The target was 2-succinyl-6-hydroxy-2,4-cyclohexadiene-1-carboxylate synthase from Pectobacteriaceae, an enzyme of menaquinone biosynthesis.

Target sequence: MRRGDPGRPWLVWLHGLLGSGGDWLPVLPWFSDWSLLTLNLPGHGRPVPDGLDFAGVSRGLAQTLAALDIRSYILIGYSLGGRIALYHACRNGLDRSGPGRHDLHRNSPGGNDPGGLRGVFVEGAHPGLSSRRERDDRLLHDSAWAQRFSRQPLPSVLADWYRQPVFGDLSDAARRELVTLRAANDGAAIAGMLQATSLALQPDLSARLRALDLPLGYLCGERDGKFSALARRAALPFVLVPDAGHNAHRANPPAFAGQLLALLAPFY

The site spanned helices, strands and loops near the target's N-terminus. The starting design was a 73-residue minibinder that could not be placed reliably on the target.

Starting sequence: MEPEAGIFDIDNVLSAEDAKKLQKEFKEEAKKIIEEFKDKKNREEALAAALAAFIEKFSGFRITAKAKARLRK

Predicted structure:
């Protein structure tokens, strides 16, 4: 770790399901004034521990950062990594940075703020399902995919995965590239992570995110109407990334970086 | 290490100092290319190659095996 500098926060980058820290490489060169940490999530190079849930993932993230002596950081997350970032912010976002503390927030969680989270910027991250019906439907959906990931040849599963509506802007060539790229994953480990962190199991974070007393923002691909609509309905701030769908940091890395740098300006 | 500390794998760690050095090198190369290549197509190809080389150098910064082993505990 470099010098334990209390200055500008580290940027900590969390990829989506089937991804890796390497997914961020086309974007990272624009952040030369920042210290950077890219992580591989559970199930992506490591097995998923038995009984893992969102709280366990959040604790593991905090422990990883502590082991690296990172005491001030901003989370950048895509899809699954974005949902983990949002969850993490809502466990640790009760501490107010203003002149006073809000007693309800401080005392209700029962303890010490682990500290250090300074902002959260996400792409394609659902803030949480609000109805039991949506949760039940999503649990069935995610369970079915997890069974396929664990039991079927991964390239076949991936070919179907990338035909889901959220990936509708992909050309056939781009889809084939992704299938090839993501085939290096361990299907059983992916299934474990999909089950452990299903959107059905995520709390609805919308109200907590609106009350969050630190910078928060969505980056939405211009053609990803679902997530800009979700951010708008939740009254959460967002910016558009031109010439991009759901995975904007892959589709248009320079524009993604430009929008993110603008969101990071208050930390300069 | 705490039981959950080993569930993430470290992909890349790059300090601001090292990142700034790499970006300065890239900016100098890009300036050279812009000055040397007046044709838009040739200039765009040369810049893309320079960016790819920069990304490759950027990806070469890795946490040591010792630090990774510590996190697994």
């Amino acid at each position: 770790m470099r010098r334990g500098d209390p200055g500008r926060p580290w940027l900590v980058w969390l990829h989506g399901l089937l991804g890796s820290g390497g997914d961020w490489l086309p974007v990272l060169p624009w952040f030369s004034d920042w210290s950077l940490l890219t992580l591989n999530l559970p199930g992506h190079g490591r097995p998923v521990p038995d009984g893992l849930d969102f709280a366990g993932v959040s604790r593991g993230l905090a422990q990883t950062l502590a082991a690296l002596d990172i005491r001030s950081y901003i989370l950048i997350g895509y899809s699954l990594g974005g949902r983990i970032a949002l969850y993490h912010a809502c466990r640790n976002g009760l501490d107010r940075s203003g002149p006073g503390r809000h007693d309800l927030h401080r005392n209700s969680p029962g303890g010490n703020d682990p500290g250090g989270l300074r902002g959260v910027f996400v792409e394609g991250a659902h803030p949480g399902l609000s109805s039991r019906r949506e949760r039940d439907d999503r649990l069935l959906h995610d369970s079915a995919w997890a069974q396929r990931f664990s039991r079927q040849p991964l390239p076949s599963v991936l070919a179907d995965w990338y035909r889901q509506p959220v990936f509708g802007d992909l050309s056939d060539a781009a889809r084939r590239e992704l299938v090839t790229l993501r085939a290096a994953n361990d299907g059983a480990a992916i299934a474990g992570m999909l089950q452990a962190t299903s959107l059905a199991l995520q709390p609805d974070l919308s109200a907590r995110l609106r009350a969050l007393d630190l910078p928060l923002g969505y980056l939405c691909g211009e053609r990803d109407g679902k997530f800009s609509a979700l951010a708008r309905r939740a009254a959460l701030p967002f910016v558009l990334v031109p010439d991009a769908g759901h995975n904007a940091h892959r589709a248009n890395p320079p524009a993604f970086a430009g929008q993110l740098l603008a969101l990071l300006a208050p930390f300069y | 290490m705490e039981p959950e500390a080993g569930i993430f794998d470290i992909d890349n760690v790059l300090s601001a100092e090292d990142a700034k050095k790499l970006q300065k090198e890239f900016k100098e190369e890009a300036k050279k290319i812009i000055e040397e290549f007046k044709d838009k197509k040739n200039r765009e190809e040369a810049l893309a190659a320079a960016l790819a080389a920069f990304i490759e150098k950027f990806s070469g910064f890795r946490i040591t095996a010792k630090a990774k082993a510590r996190l697994r505990k």

All structures and binding effects described here were predicted by computation, and none was measured experimentally. Each round applied substitutions to the best binder so far, called the template, and compared the variant with it.

## Round 1: F58→M

F58→M altered the binder's second helix, where the phenylalanine had no assignable contacts. Computed binding stayed about level, and the template was retained. The methionine variant also lacked a dependable pose, leaving no contacts to interpret.

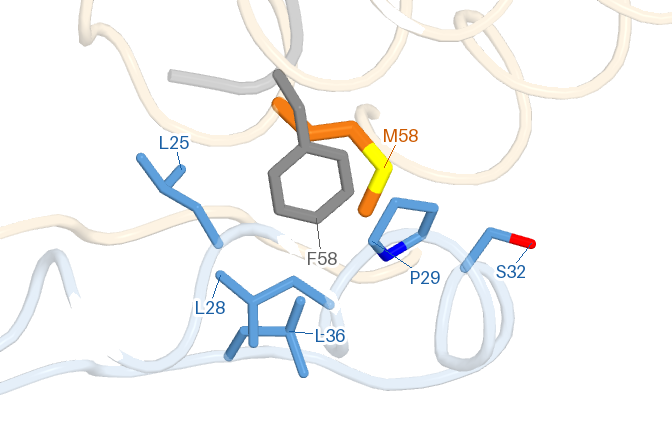
F58→M is shown with the old side chain in gray, the new one in orange, and target L25, L28, P29, S32 and L36 in blue. Dashes in these pictures mark polar contacts in a single prediction; a bond that most other predictions lack is treated as absent in the text.

## Round 2: A19→F

A19→F enlarged a first-helix residue with no established partners. The variant scored alongside the template and was set aside. Its position on the target remained uncertain despite the added hydrophobic surface.

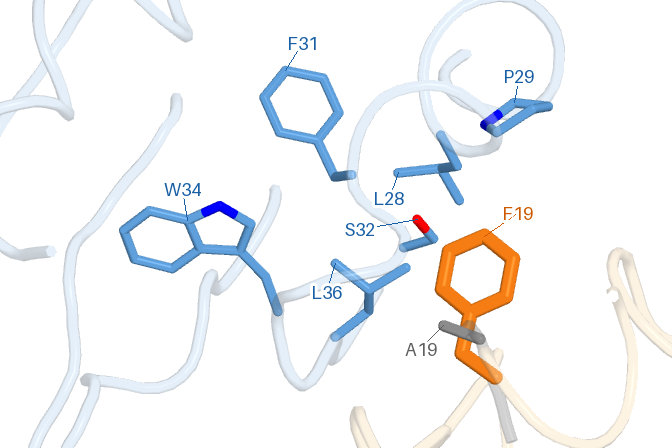
A19→F is shown with target F31, S32 and W34.

## Round 3: E2→D and N12→F

E2→D in the binder's N-terminal loop accompanied N12→F in its strand, neither old residue having defined contacts. The modelled interaction got stronger, and both were carried forward.

A pose now emerged, with binder F12 against target L25, L28, L36 and T38 and its backbone hydrogen-bonded to T38. Binder D2 found no lasting partner. Covering the leucine patch with an aromatic ring was a plausible explanation, although the substitutions were not separated.

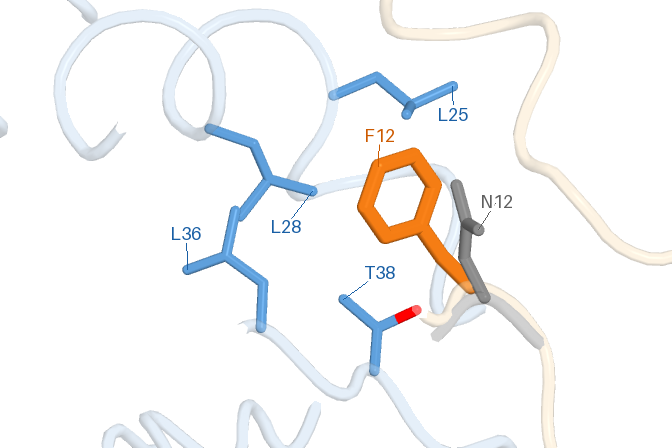
N12→F is shown with target L25, L28, L36 and T38.

## Round 4: M1→F and F8→H

M1→F and F8→H both changed the N-terminal loop. The methionine had grazed target Q63 and A67, while the phenylalanine lay among target L39, L41, P42, V57, G60 and L61. Computed binding went down sharply, and the pair was discarded.

The variant could no longer be placed reliably. Polar histidine probably suited that hydrophobic pocket poorly, though M1→F may have contributed.

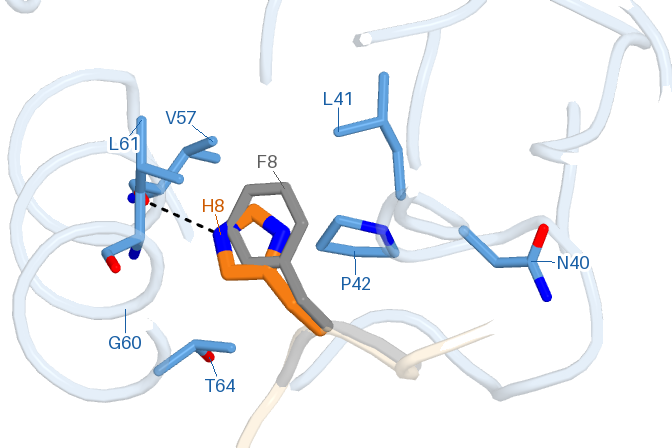
F8→H is shown with target L41, P42, V57, G60 and L61.

## Round 5: A16→D

A16→D replaced a first-helix alanine that touched target W34 and made a backbone hydrogen bond to S35. The substitution was computed to be favorable and entered the template.

Aspartate kept that bond. Binder L14 gained contact with target L36, and binder A19 and Q23 with target D33, although binder D9 lost its hydrogen bond to target N40. The benefit may have come from a resettling of the helix and strand.

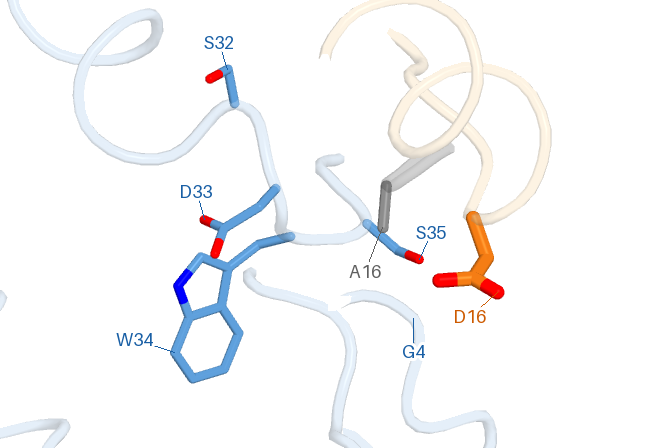
A16→D is shown with target D33, W34 and S35.

## Round 6: D11→V

D11→V removed a strand aspartate that rested against target G21 and paired with the backbone of T38. The variant scored far below the template and was dropped.

Valine preserved both contacts and added target L39 and N40, but the pose moved. Binder I10 lost target L37, binder F12 lost target L25, and binder D16 lost its bond to target S35. These losses apparently outweighed the gains, even though valine generally suits strands.

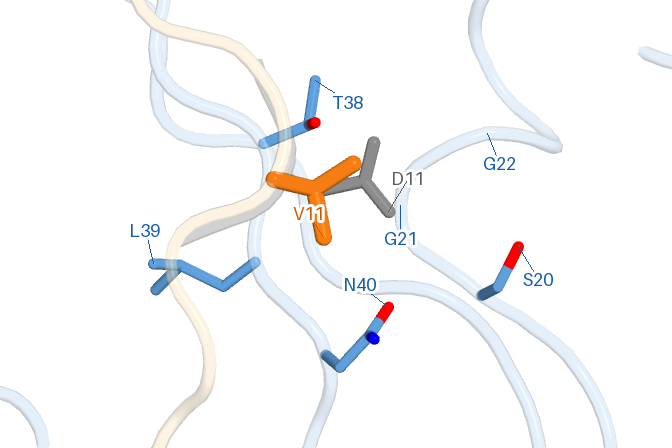
D11→V is shown with target G21, T38, L39 and N40.

## Round 7: V13→L and Q23→S

V13→L lengthened a strand residue touching target W10, while Q23→S shortened a first-helix residue that hydrogen-bonded to target S32 and contacted D33. The modelled interaction got much weaker, so the template stood.

Leucine reached target L37 as well as W10, whereas serine merely touched target S32. Either the lost polar contacts or the altered strand packing could have been responsible.

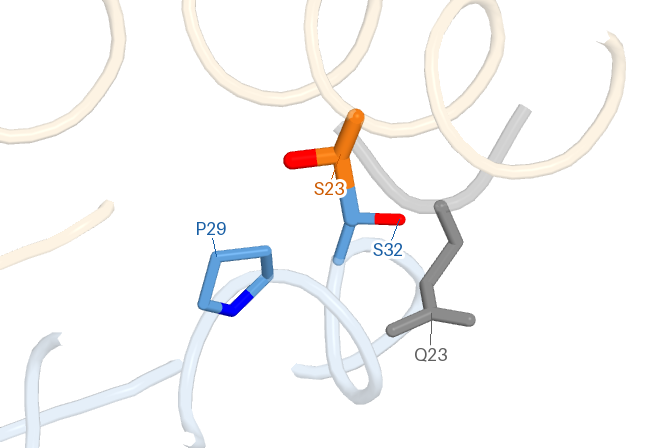
Q23→S is shown with target P29 and S32, the old binder overlaid on the new pose.

## Round 8: L14→I and K27→F

L14→I in the strand was combined with K27→F in the first helix. The leucine had touched target S32 and L36 and paired with the L36 backbone; the lysine had no persistent partner. The combination was computed to be unfavorable and was not kept.

Isoleucine retained only the L36 interactions, and phenylalanine stayed unengaged. Several helix contacts around target S32 and D33 rearranged, but the cost could not be assigned to either substitution.

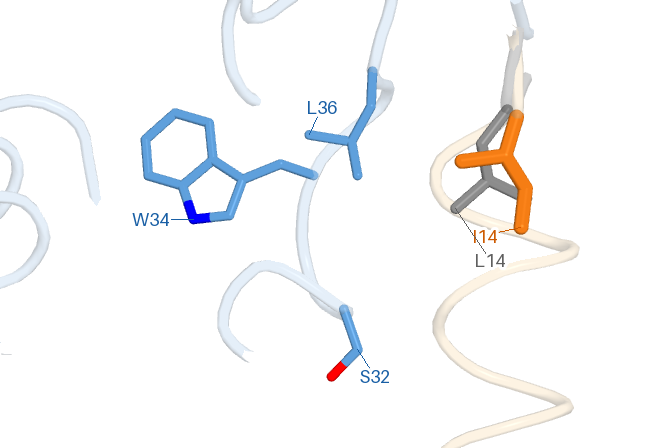
L14→I is shown with target S32, W34 and L36.

## Round 9: I7→P and A19→N

I7→P changed a loop residue lying against target P42, P49 and G60, and A19→N a helix residue touching target D33. Computed binding went up, making this variant the template.

Proline kept the same partners, while asparagine touched target S32 and hydrogen-bonded to the target backbone at F31 and W34. Binder D9 also regained its bond to target N40. A stiffer loop, the added hydrogen bonds, or both may have helped.

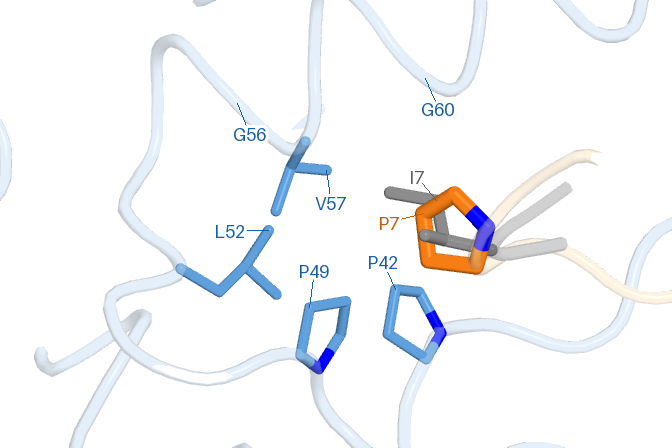
I7→P is shown with target P42, P49 and G60.

## Round 10: D11→V

D11→V recurred in the updated template, where the aspartate touched target G21 and N40 and paired with T38. The variant scored below the template, which was retained.

Valine again added target L39, and again binder F12 lost target L25 and binder D16 its bond to target S35. The repetition suggested that valine here disturbed the seating of the strand.

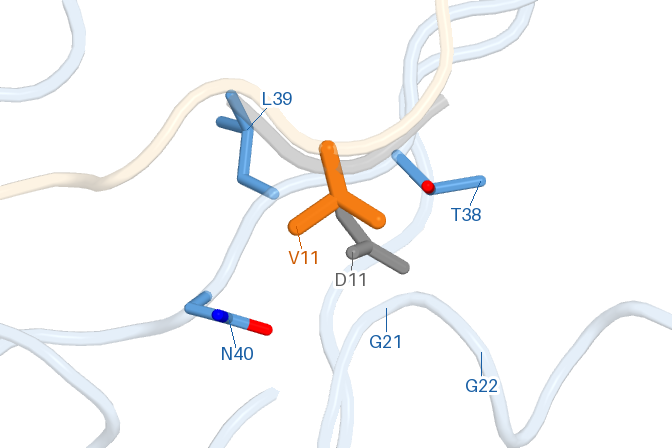
D11→V is shown with target G21, G22, T38, L39 and N40.

## Round 11: P3→E and F12→Y

P3→E replaced a loop proline without stable contacts, and F12→Y added a hydroxyl to the ring covering target L25, L28, L36 and T38. The modelled interaction was essentially unchanged, and neither was adopted.

Glutamate remained free, while tyrosine reproduced the phenylalanine's packing and backbone bonds. The patch appeared to accept either ring.

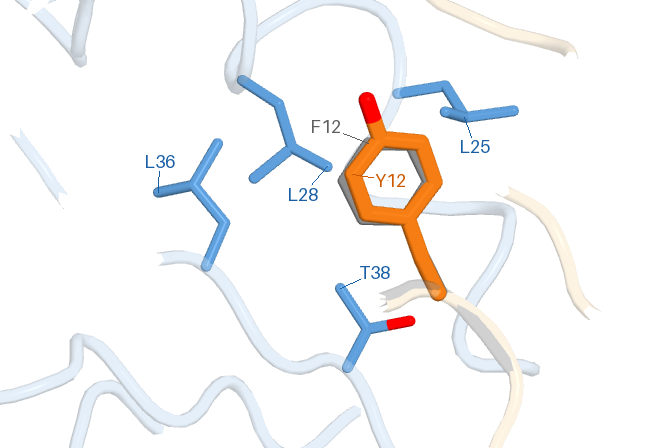
F12→Y is shown with target L25, L28, L36 and T38.

## Round 12: F12→S and K20→N

F12→S exchanged that same ring for a small polar group. K20→N replaced a first-helix lysine that touched target D33 and lay near the like charge of target R8. Computed binding went down steeply, and the template stayed.

No reliable pose remained. Uncovering the leucine patch was the likelier cause, since designs with asparagine at binder position 12 had also lacked one, but K20→N was not tested alone.

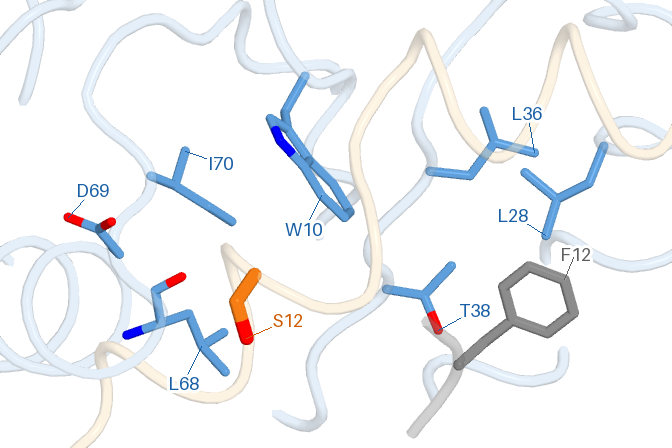
F12→S is shown with target L28, L36 and T38, the variant overlaid on the earlier design's pose.

## Round 13: P7→A and F8→L

P7→A and F8→L altered adjacent loop residues. The proline had contacted target P42, P49 and G60, and the phenylalanine had occupied the pocket that included target L39, V57 and L61. The pair was computed to be strongly unfavorable and was rejected.

The binder shifted. Alanine lost the proline's packing and made only a backbone bond to target R46, while leucine no longer reached target V57. Greater flexibility and a less completely filled pocket were both plausible causes.

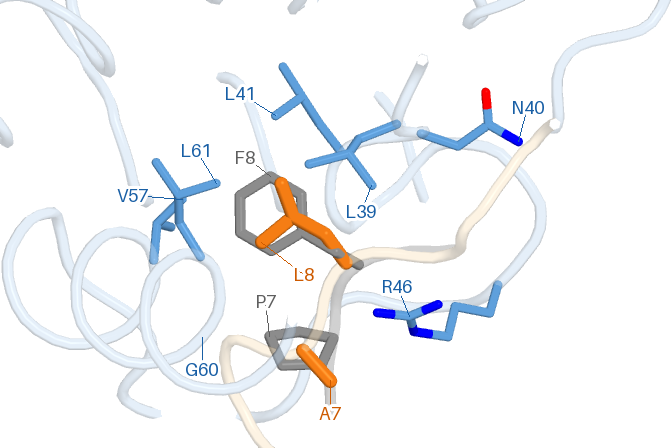
F8→L and P7→A are shown with target L39, L41, R46, V57, G60 and L61.

## Round 14: L14→I

L14→I was now made alone, on a template whose leucine only paired with the backbone of target L36. The variant scored above the template and replaced it.

Isoleucine kept the pairing and also rested against L36, while binder V13 gained target L37. Its β-branched side chain may have steadied the strand. The decline in round 8 therefore probably reflected K27→F or the different template.

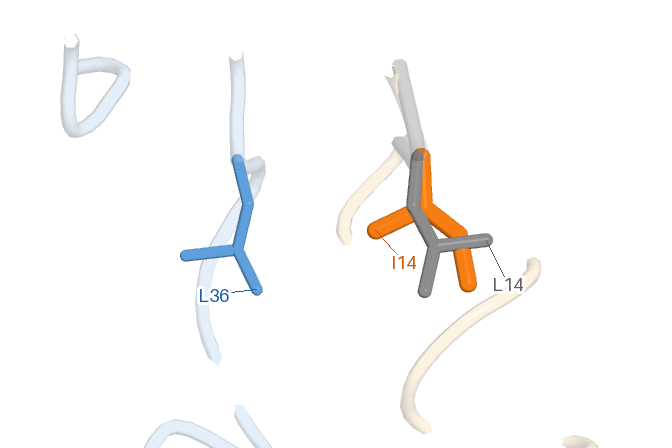
L14→I is shown with target L36.

## Round 15: L51→M and I55→K

L51→M and I55→K changed the second helix, where the leucine had no consistent partner and the isoleucine brushed target P29. The modelled interaction became far weaker, and both were discarded.

Methionine reached target P26 and lysine target L25, but binder V13 lost target L37, and binder D16 lost target W34 and its bond to S35. A charge beside the leucine patch may have been costly, although methionine's share was unresolved.

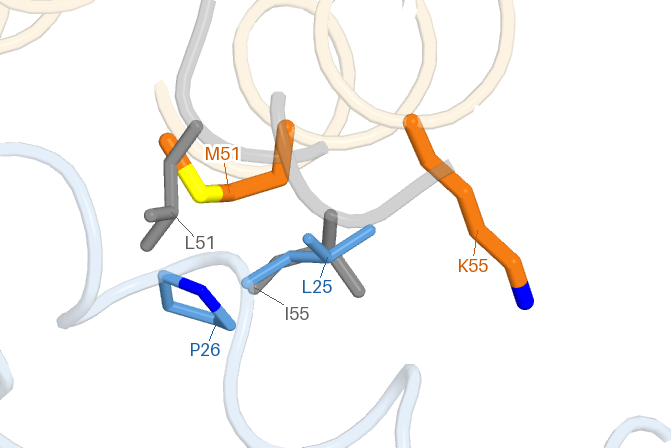
L51→M and I55→K are shown with target L25 and P26, the old binder overlaid on the new pose.

## The resulting design and the target's preferences

The best design came from round 14 and carried E2→D, I7→P, N12→F, L14→I, A16→D and A19→N. Its computed binding was far above that of the start, and its interface was predicted with confidence.

Final sequence: MDPEAGPFDIDFVISDEDNKKLQKEFKEEAKKIIEEFKDKKNREEALAAALAAFIEKFSGFRITAKAKARLRK

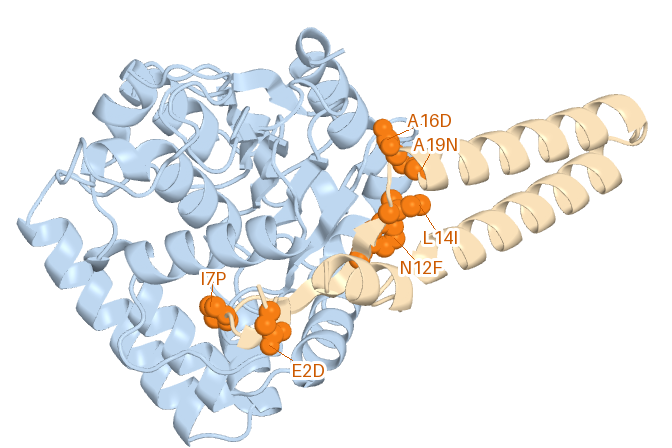
The final complex is shown with the target in pale blue, the binder in pale orange, and side chains differing from the start as orange spheres.

The predictions favored a binder strand, spanning positions 9 to 14, paired with the target backbone at L36, T38 and N40. Two aromatic binder residues appeared to anchor it: phenylalanine at 8, in the pocket around target L39, V57 and L61, and phenylalanine or tyrosine at 12, over target L25, L28 and L36.

Around these anchors, the preferred binder had proline at 7, aspartate at 11 and 16, isoleucine at 14, and hydrogen-bonding amides at 19 and 23. Binder D9 formed a salt bridge with target R46, and binder F54 and F58 covered target P29, though their contributions to this interface were untested. The predictions argued against valine at binder position 11 and, on the less certain evidence of paired substitutions, against histidine or leucine at 8, alanine at 7, serine at 12 or 23, and lysine at 55.